An arginine flanked by leucines stands out from one helix of the target, a response regulator from Aggregatilinea, or possibly one domain of it. The site runs along this helix and into neighbouring loops, and the binder is a 64-residue minibinder that meets it with two helices. Nothing here has been tested at the bench: all structures and effects on binding are computed.

Target sequence: MLKVERMATILIIEDELVLQRTLRRLLELEGHIVIAADNGIHGVKAAQEHKPDLIFCDIRMPALDGYGTLARLQQSQATASIPFVFMTAKASRTDIEQGLSLGIDNYLTKPFEASELLTIVNDKLYPG

Starting binder sequence: QSLIDILREPLIRALNLYNRVKARARENGSPEEEEKVPPIAELLPRIIESLDEAEERAARRRAQ

That arginine is the target's Arg25, between Leu23 and Leu26 in a helix that also carries Val18, Arg21, Thr22, Leu29 and Glu30. The target's loops contribute Glu16, Ala89 and the stretch from Lys110 to Glu113, which leads into Ala114. Every mutation below is in the binder, and each round is compared with the current lead, initially the starting design.

## Round 1: Arg57Glu

Arg57, in the binder's second helix, makes no lasting contact with the target. The predicted call on Arg57Glu is enhanced binding, and the variant becomes the current lead. Glu57 also stays clear of the target, although binder Leu11 now rests against target Thr22. Reversing the charge may suit the binder's arginine-rich tail, but the contacts offer no direct explanation.

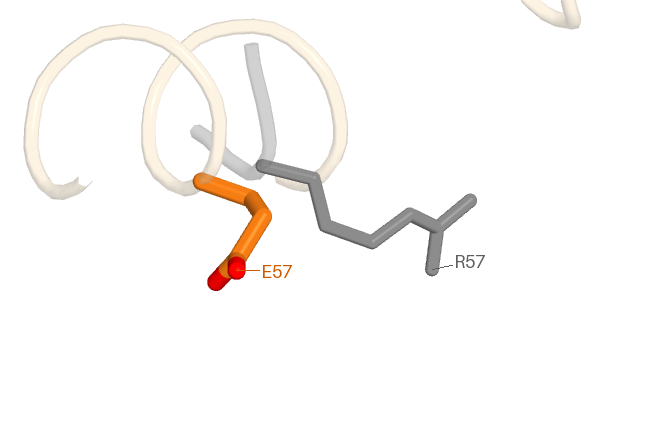
Arg57Glu, with no target residue near enough to draw; close-ups show the old side chain in gray, the new in orange and target residues in blue. Throughout, dashed lines are the polar contacts of just the one model drawn; only those that persist from model to model count as bonds in the text.

## Round 2: Leu15Ile/Ala23Leu/Asp52Trp

In the first helix, Leu15 lies against target Thr22 and Ala114, and Ala23 against target Pro111. Asp52, in the second, forms a salt bridge with target Arg25. Should these mutations be adopted, the target is predicted to be held far more weakly, so they are dropped. The variant has no reliable placement. Tryptophan cannot keep the salt bridge, and the other changes reshape nonpolar contacts, so any of them could be responsible.

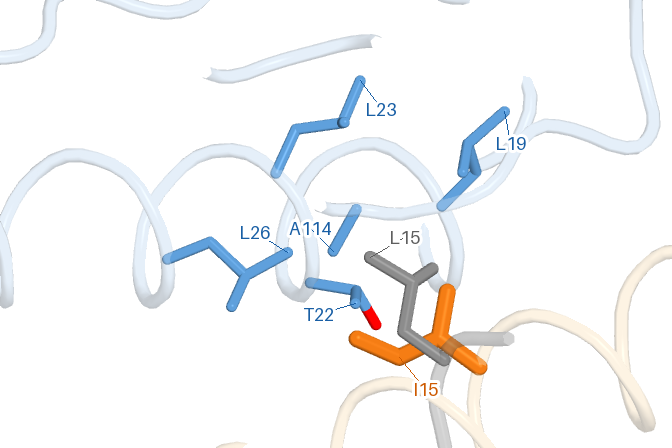
Leu15Ile beside target Leu19, Thr22, Leu23, Leu26 and Ala114.

## Round 3: Leu15Gln/Asn19Val

Leu15 contacts target Thr22 and Ala114. One turn along, binder Asn19 leans on target Pro111 and hydrogen-bonds to the backbone of target Phe112. This pair is expected to lower affinity sharply and is not kept. No dependable complex emerges. Glutamine brings a polar group to a largely nonpolar patch, while valine has no side-chain hydrogen bond to offer; their separate costs are unknown.

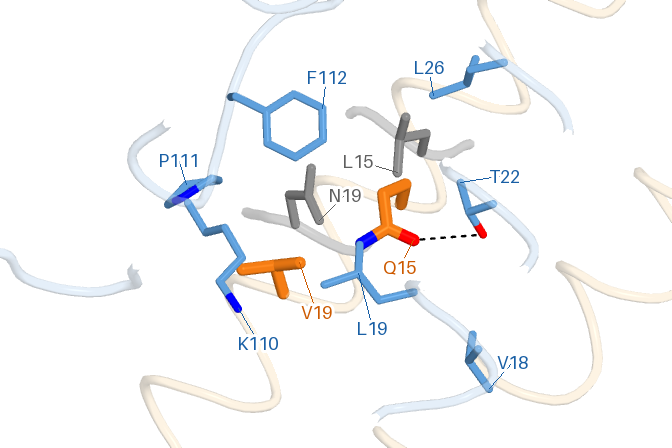
Leu15Gln/Asn19Val with target Leu19, Thr22, Leu26, Pro111 and Phe112.

## Round 4: Leu11Arg/Lys22Arg/Ala41Ser

Leu11, in the first helix, nestles among target Thr22, Arg25 and Leu26. Lys22 pairs with target Glu16, and Ala41, in the second helix, grazes target Val18. The predicted call is greatly reduced binding, and the current lead stands. How the variant would dock is uncertain. Leu11Arg is a plausible culprit, since it puts a positive charge beside target Arg25 in place of a nonpolar contact, but it is not tested alone.

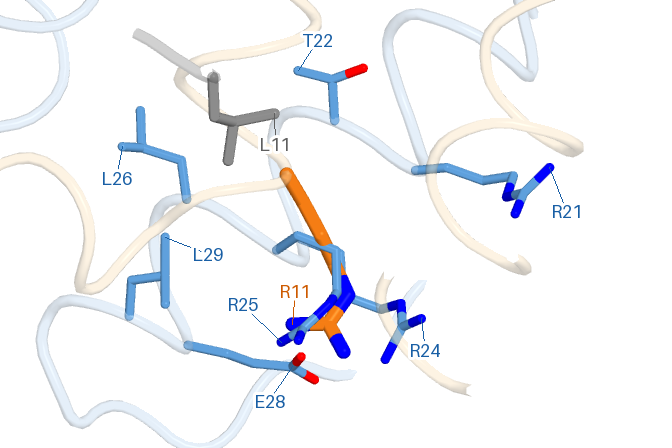
Leu11Arg laid onto the earlier design's pose, near target Thr22, Arg25, Leu26 and Leu29.

## Round 5: Asn19Leu

Asn19 touches target Pro111 and bonds to the backbone of target Phe112. With Asn19Leu adopted, the target would be held more weakly in the model, so asparagine stays. The leucine reaches target Leu19, Pro111 and Phe112, while binder Leu15 picks up target Leu23 and binder Arg26 picks up target Ala89. The hydrogen bond is gone, and in this design the added packing apparently falls short of replacing it.

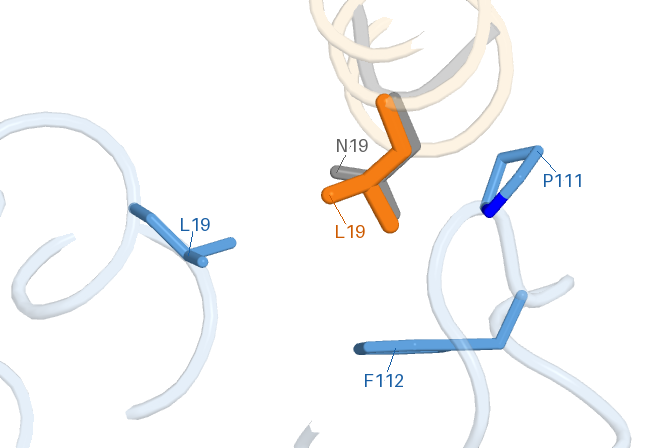
Asn19Leu against target Leu19, Pro111 and Phe112.

## Round 6: Tyr18Pro/Arg20Lys

Tyr18, in the first helix, hydrogen-bonds to target Glu16 and lies across both it and target Val18. Arg20 makes a salt bridge with target Glu113. These mutations are expected to lower affinity steeply and are set aside. The model finds no convincing arrangement. Lysine preserves the charge, so suspicion falls more on proline, which removes the ring and hydroxyl and tends to break a helix.

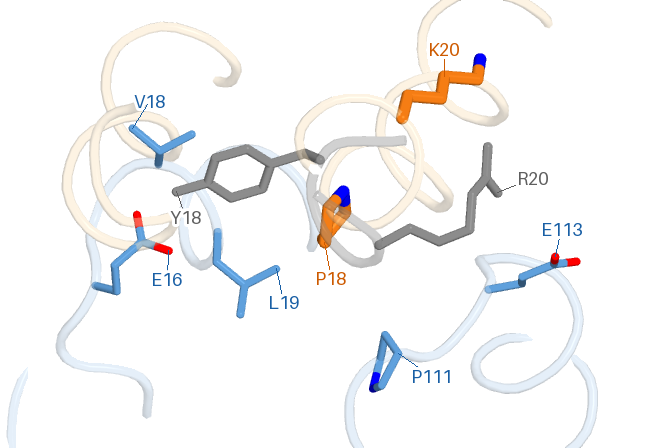
Tyr18Pro/Arg20Lys laid onto the earlier design's pose, with target Glu16, Val18 and Glu113.

## Round 7: Asn19Asp/Glu55Arg

Asn19 bonds to the backbone of target Phe112 beside Pro111, and Glu55, in the second helix, only brushes target Arg25. The prediction is much reduced binding, leaving the current lead unchanged. No trustworthy complex is obtained. Aspartate adds a charge and lacks asparagine's hydrogen-bond donor, while the new arginine could repel target Arg25. Either or both may matter.

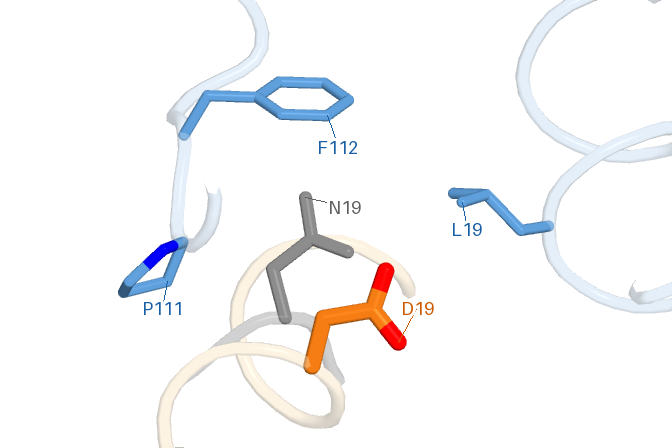
Asn19Asp laid onto the earlier design's pose, by target Leu19, Pro111 and Phe112.

## Round 8: Pro45Asp/Leu51Ile/Glu56Val

All three positions are in the second helix. Pro45 just reaches target Arg21, Leu51 sits against target Arg25 and Leu29, and Glu56 has no steady partner on the target. Should the set be adopted, the target is predicted to be held more tightly, and this variant becomes the current lead.

Asp45 forms a salt bridge with target Arg21, Ile51 keeps the leucine's partners, and Val56 remains out of contact. Binder Arg26 gains target Ala89 and binder Ala41 gains target Val18, while binder Leu11 loses target Thr22 and binder Leu44 loses target Val18. The new charge pair is an attractive explanation, though no variant isolates it.

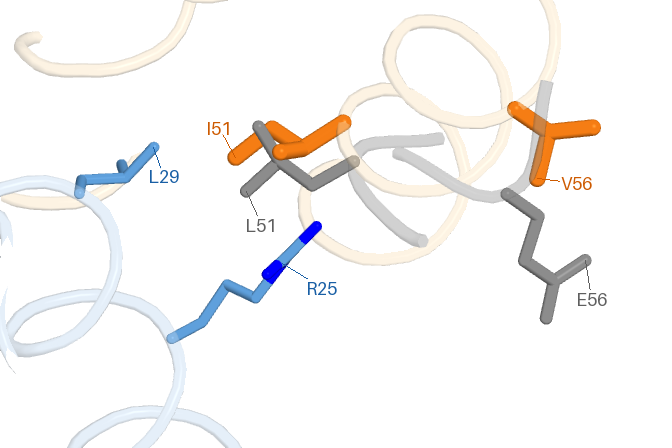
Leu51Ile/Glu56Val, with target Arg25 and Leu29.

## Round 9: Ile12Gln/Leu44Phe

Ile12, in the first helix, fits against target Leu26 and Ala114, and Leu44, in the second, meets target Thr22. The pair is expected to lower affinity greatly and is discarded. Its position on the target is unresolved. Glutamine may be too polar for its nonpolar neighbours, or phenylalanine too bulky for the space available.

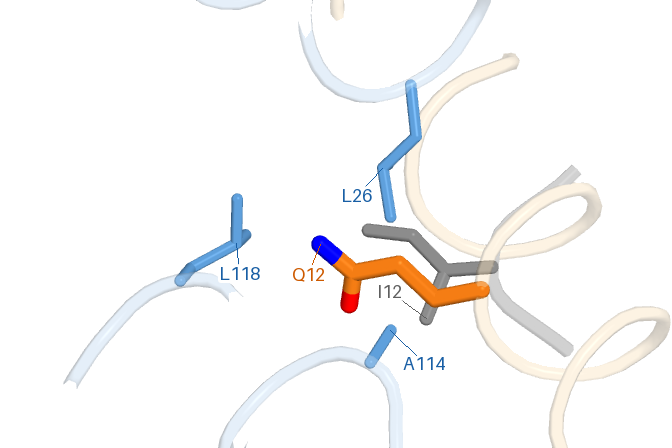
Ile12Gln near target Leu26, Ala114 and Leu118.

## Round 10: Lys22Met/Ala41Gly

In the current lead, Lys22 has only glancing contact with target Glu16, and Ala41 rests on target Val18. The predicted call is little change in binding, and neither mutation is carried forward. Met22 lies against target Glu16, while Gly41 hardly reaches target Val18. Binder Arg8 slips off target Leu29, and binder Arg26 off target Ala89. These contacts may be minor, or the gains and losses may cancel.

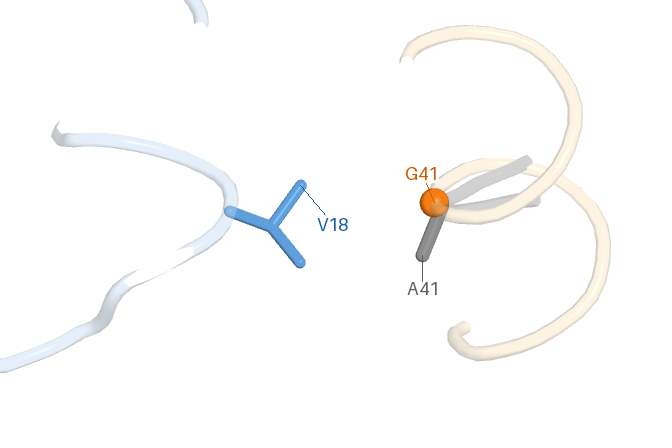
Ala41Gly opposite target Val18.

## Round 11: Asn16Thr/Ile51Asp

Asn16, in the first helix, lies against target Glu113 and hydrogen-bonds to it and to the backbone of target Ala114. Ile51 contacts target Arg25 and Leu29. With both replaced, the modelled hold on the target is far weaker, and the current lead remains. The variant cannot be placed with confidence. Threonine may be too short to reproduce the hydrogen bonds, and aspartate, though complementary to target Arg25, is a poor neighbour for target Leu29.

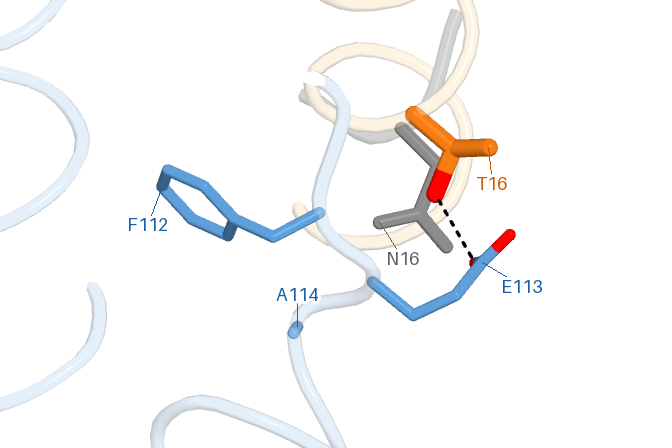
Asn16Thr beside target Phe112, Glu113 and Ala114.

## Round 12: Leu15Val/Tyr18His/Arg26Met

Along the first helix, Leu15 touches target Thr22, Tyr18 engages target Glu16 and Val18, and Arg26 lies against target Ala89. The combination is expected to lower affinity by a wide margin and goes no further. No credible binding geometry appears. Valine and histidine both have less reach than the residues they replace and may leave gaps, but the effects cannot be separated from that of methionine.

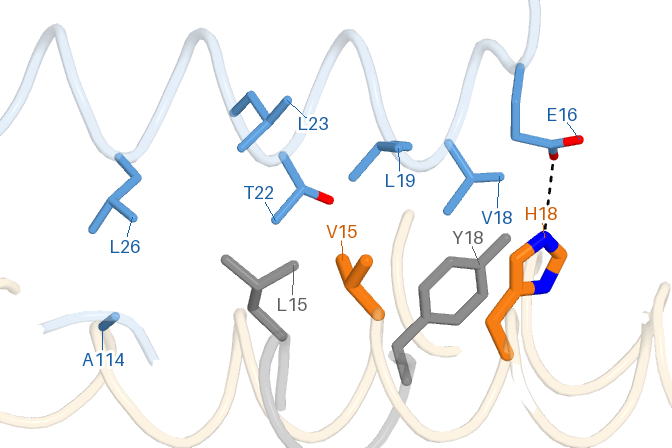
Leu15Val/Tyr18His with target Glu16, Val18, Leu19, Thr22 and Leu26.

## Round 13: Asn19Leu

This mutation returns, now on the lead from round 8, where Asn19 still contacts target Pro111 and the Phe112 backbone. The predicted call is essentially unchanged binding, so asparagine is retained. Leucine again trades the hydrogen bond for contact with target Leu19, Pro111 and Phe112, and binder Lys22 settles against target Glu16. Taken with round 5, this suggests that packing can substitute for the bond in some backgrounds, without improving on it.

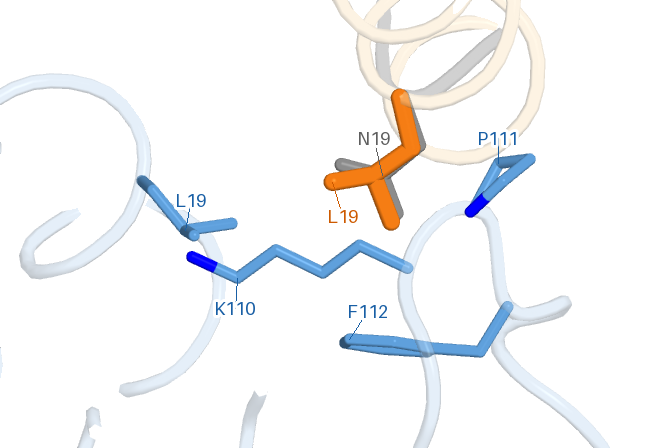
Asn19Leu among target Leu19, Lys110, Pro111 and Phe112.

## Round 14: Lys22Met

Lys22, which skims target Glu16, is now changed alone. Should Lys22Met be adopted, the target is predicted to be held about as tightly; the current lead is kept. Methionine is just as marginal a partner for target Glu16. Binder Arg8 loses target Leu29, binder Arg26 loses target Ala89, and binder Glu55 gives up its salt bridge to target Arg25. The positive charge at position 22 seems dispensable here.

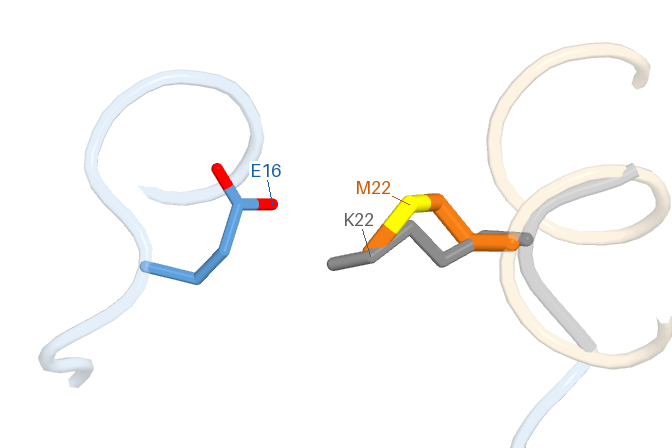
Lys22Met near target Glu16.

## Round 15: Arg8Asn

Arg8, early in the first helix, lies along target Leu29, hydrogen-bonds to its backbone and forms a salt bridge with target Glu30. Arg8Asn is expected to lower affinity substantially and is not taken up. Asn8 still touches target Leu29 but makes neither polar interaction. Binder Leu15 gains target Ala114, and binder Leu44 loses target Thr22. As the only mutation in this round, it points to the value of arginine's length and charge at this end of the site.

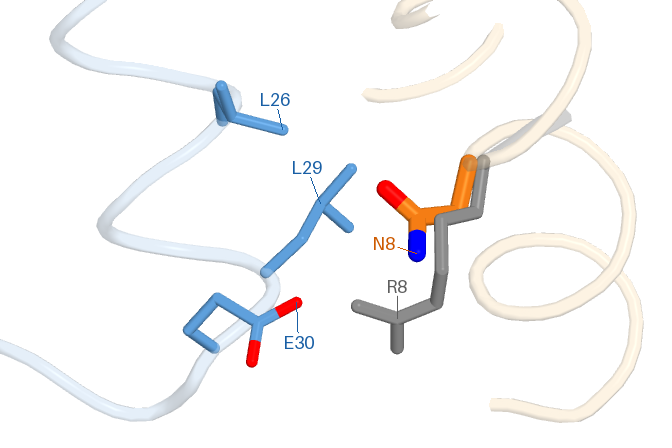
Arg8Asn with target Leu26, Leu29 and Glu30.

## Round 16: Ile51Phe

Ile51 sits against target Arg25 and Leu29. The prediction for Ile51Phe is reduced binding, so isoleucine stays. The ring keeps both partners, and binder Leu15 and Leu44 gain target Ala114 and Val18 respectively, but binder Asn16 loses its hydrogen bond to target Glu113. The larger side chain may nudge the whole binder into a less favorable fit.

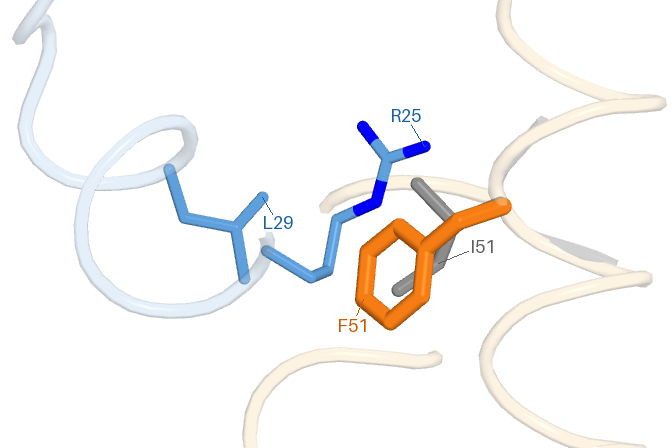
Ile51Phe against target Arg25 and Leu29.

## Round 17: Leu43Glu

Leu43, in the second helix, has no persistent contact with the target. With Leu43Glu, the target would be held about equally tightly in the model, and the mutation is left out. Glutamate does not engage the target either, which probably explains why so different a side chain is tolerated.

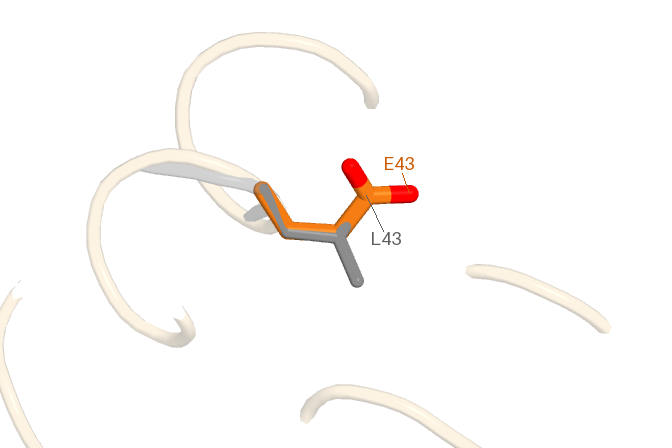
Leu43Glu, with no target residue close enough to show.

## Round 18: Pro10Arg/Ala63Gly

Neither Pro10, in the first helix, nor Ala63, in the binder's tail, makes steady contact with the target. Together these mutations are expected to raise affinity, and the variant becomes the current lead. Both new residues stay off the interface, while target Thr22 gains binder Leu11 and loses binder Leu44. Removing a proline could steady the helix that carries Arg8, Leu11 and Ile12, but that is conjecture, and the contacts do not account for the gain.

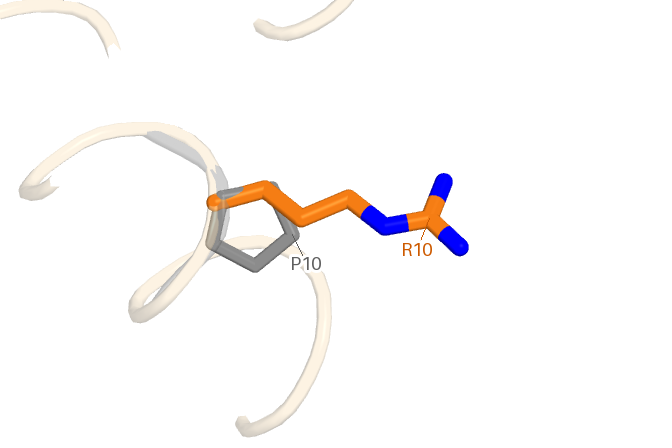
Pro10Arg, with no target residue within drawing range.

## Round 19: Lys22Met

In the new lead, Lys22 still only grazes target Glu16. The predicted call on Lys22Met is no appreciable change in binding, and lysine remains. Methionine likewise makes scant contact, and binder Arg26 comes close to the like-charged target Lys110. As in rounds 10 and 14, the position appears to contribute little.

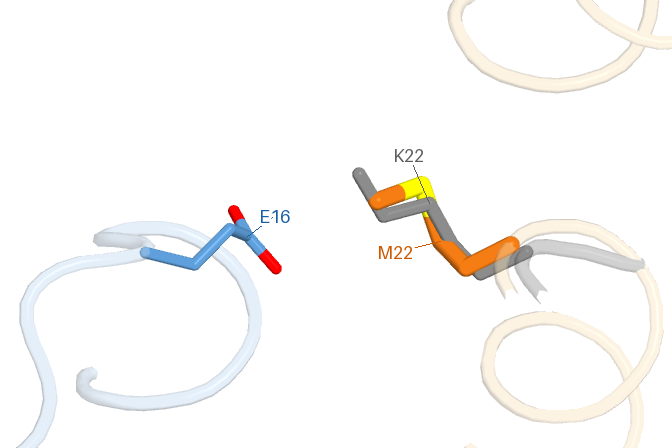
Lys22Met beside target Glu16.

## The resulting design

The best design overall comes from round 18 and carries Pro10Arg/Pro45Asp/Leu51Ile/Glu56Val/Arg57Glu/Ala63Gly. It is predicted to bind far better than the starting design, with a confidently modelled interface.

Final binder sequence: QSLIDILRERLIRALNLYNRVKARARENGSPEEEEKVPPIAELLDRIIESIDEAEVEAARRRGQ

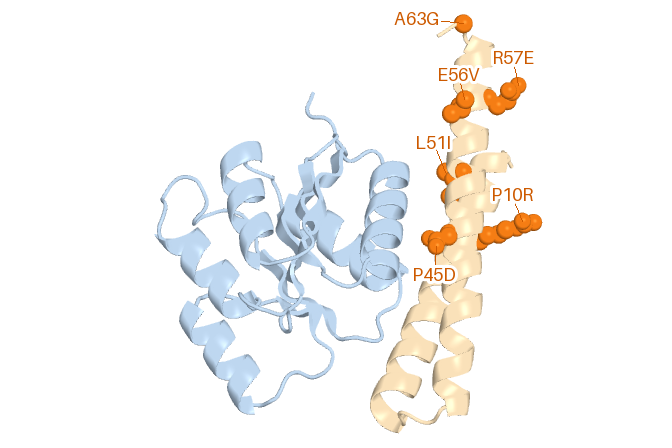
The final complex, with the target in pale blue, the binder in pale orange and side chains that differ from the start as orange spheres.

## What the target wants

The predictions favor a nonpolar centre with well-matched polar groups around it. On the binder's first helix, aliphatic Leu11, Ile12 and Leu15 cover the patch formed by target Thr22, Leu26 and Ala114. Binder Arg8 has the clearest individual support, with a long, positive side chain that reaches target Glu30. Binder Asn16 and Asn19 supply amides for the target backbone at Ala114 and Phe112, binder Arg20 pairs with target Glu113, and binder Tyr18 offers a ring and hydroxyl to target Val18 and Glu16. Leucine at binder position 19 at best breaks even, and position 22 accepts methionine as readily as lysine.

On the second helix, the favored design faces the target's arginines with acids: Asp45 for target Arg21, and Asp52 and Glu55 for target Arg25. Binder Ile48 adds packing against that same Arg25. Position 51, beside target Leu29, suits leucine or isoleucine better than an aromatic ring. Positions outside the interface also deserve attention, since rounds 1 and 18 improve predicted binding without changing a contact residue.

The predictions argue against shortening binder Arg8 or enlarging Ile51. They also caution against polar or charged residues in the nonpolar centre, positive charge near target Arg25, and proline in the middle of the first helix, although these warnings rest on combined mutations whose individual effects are unknown.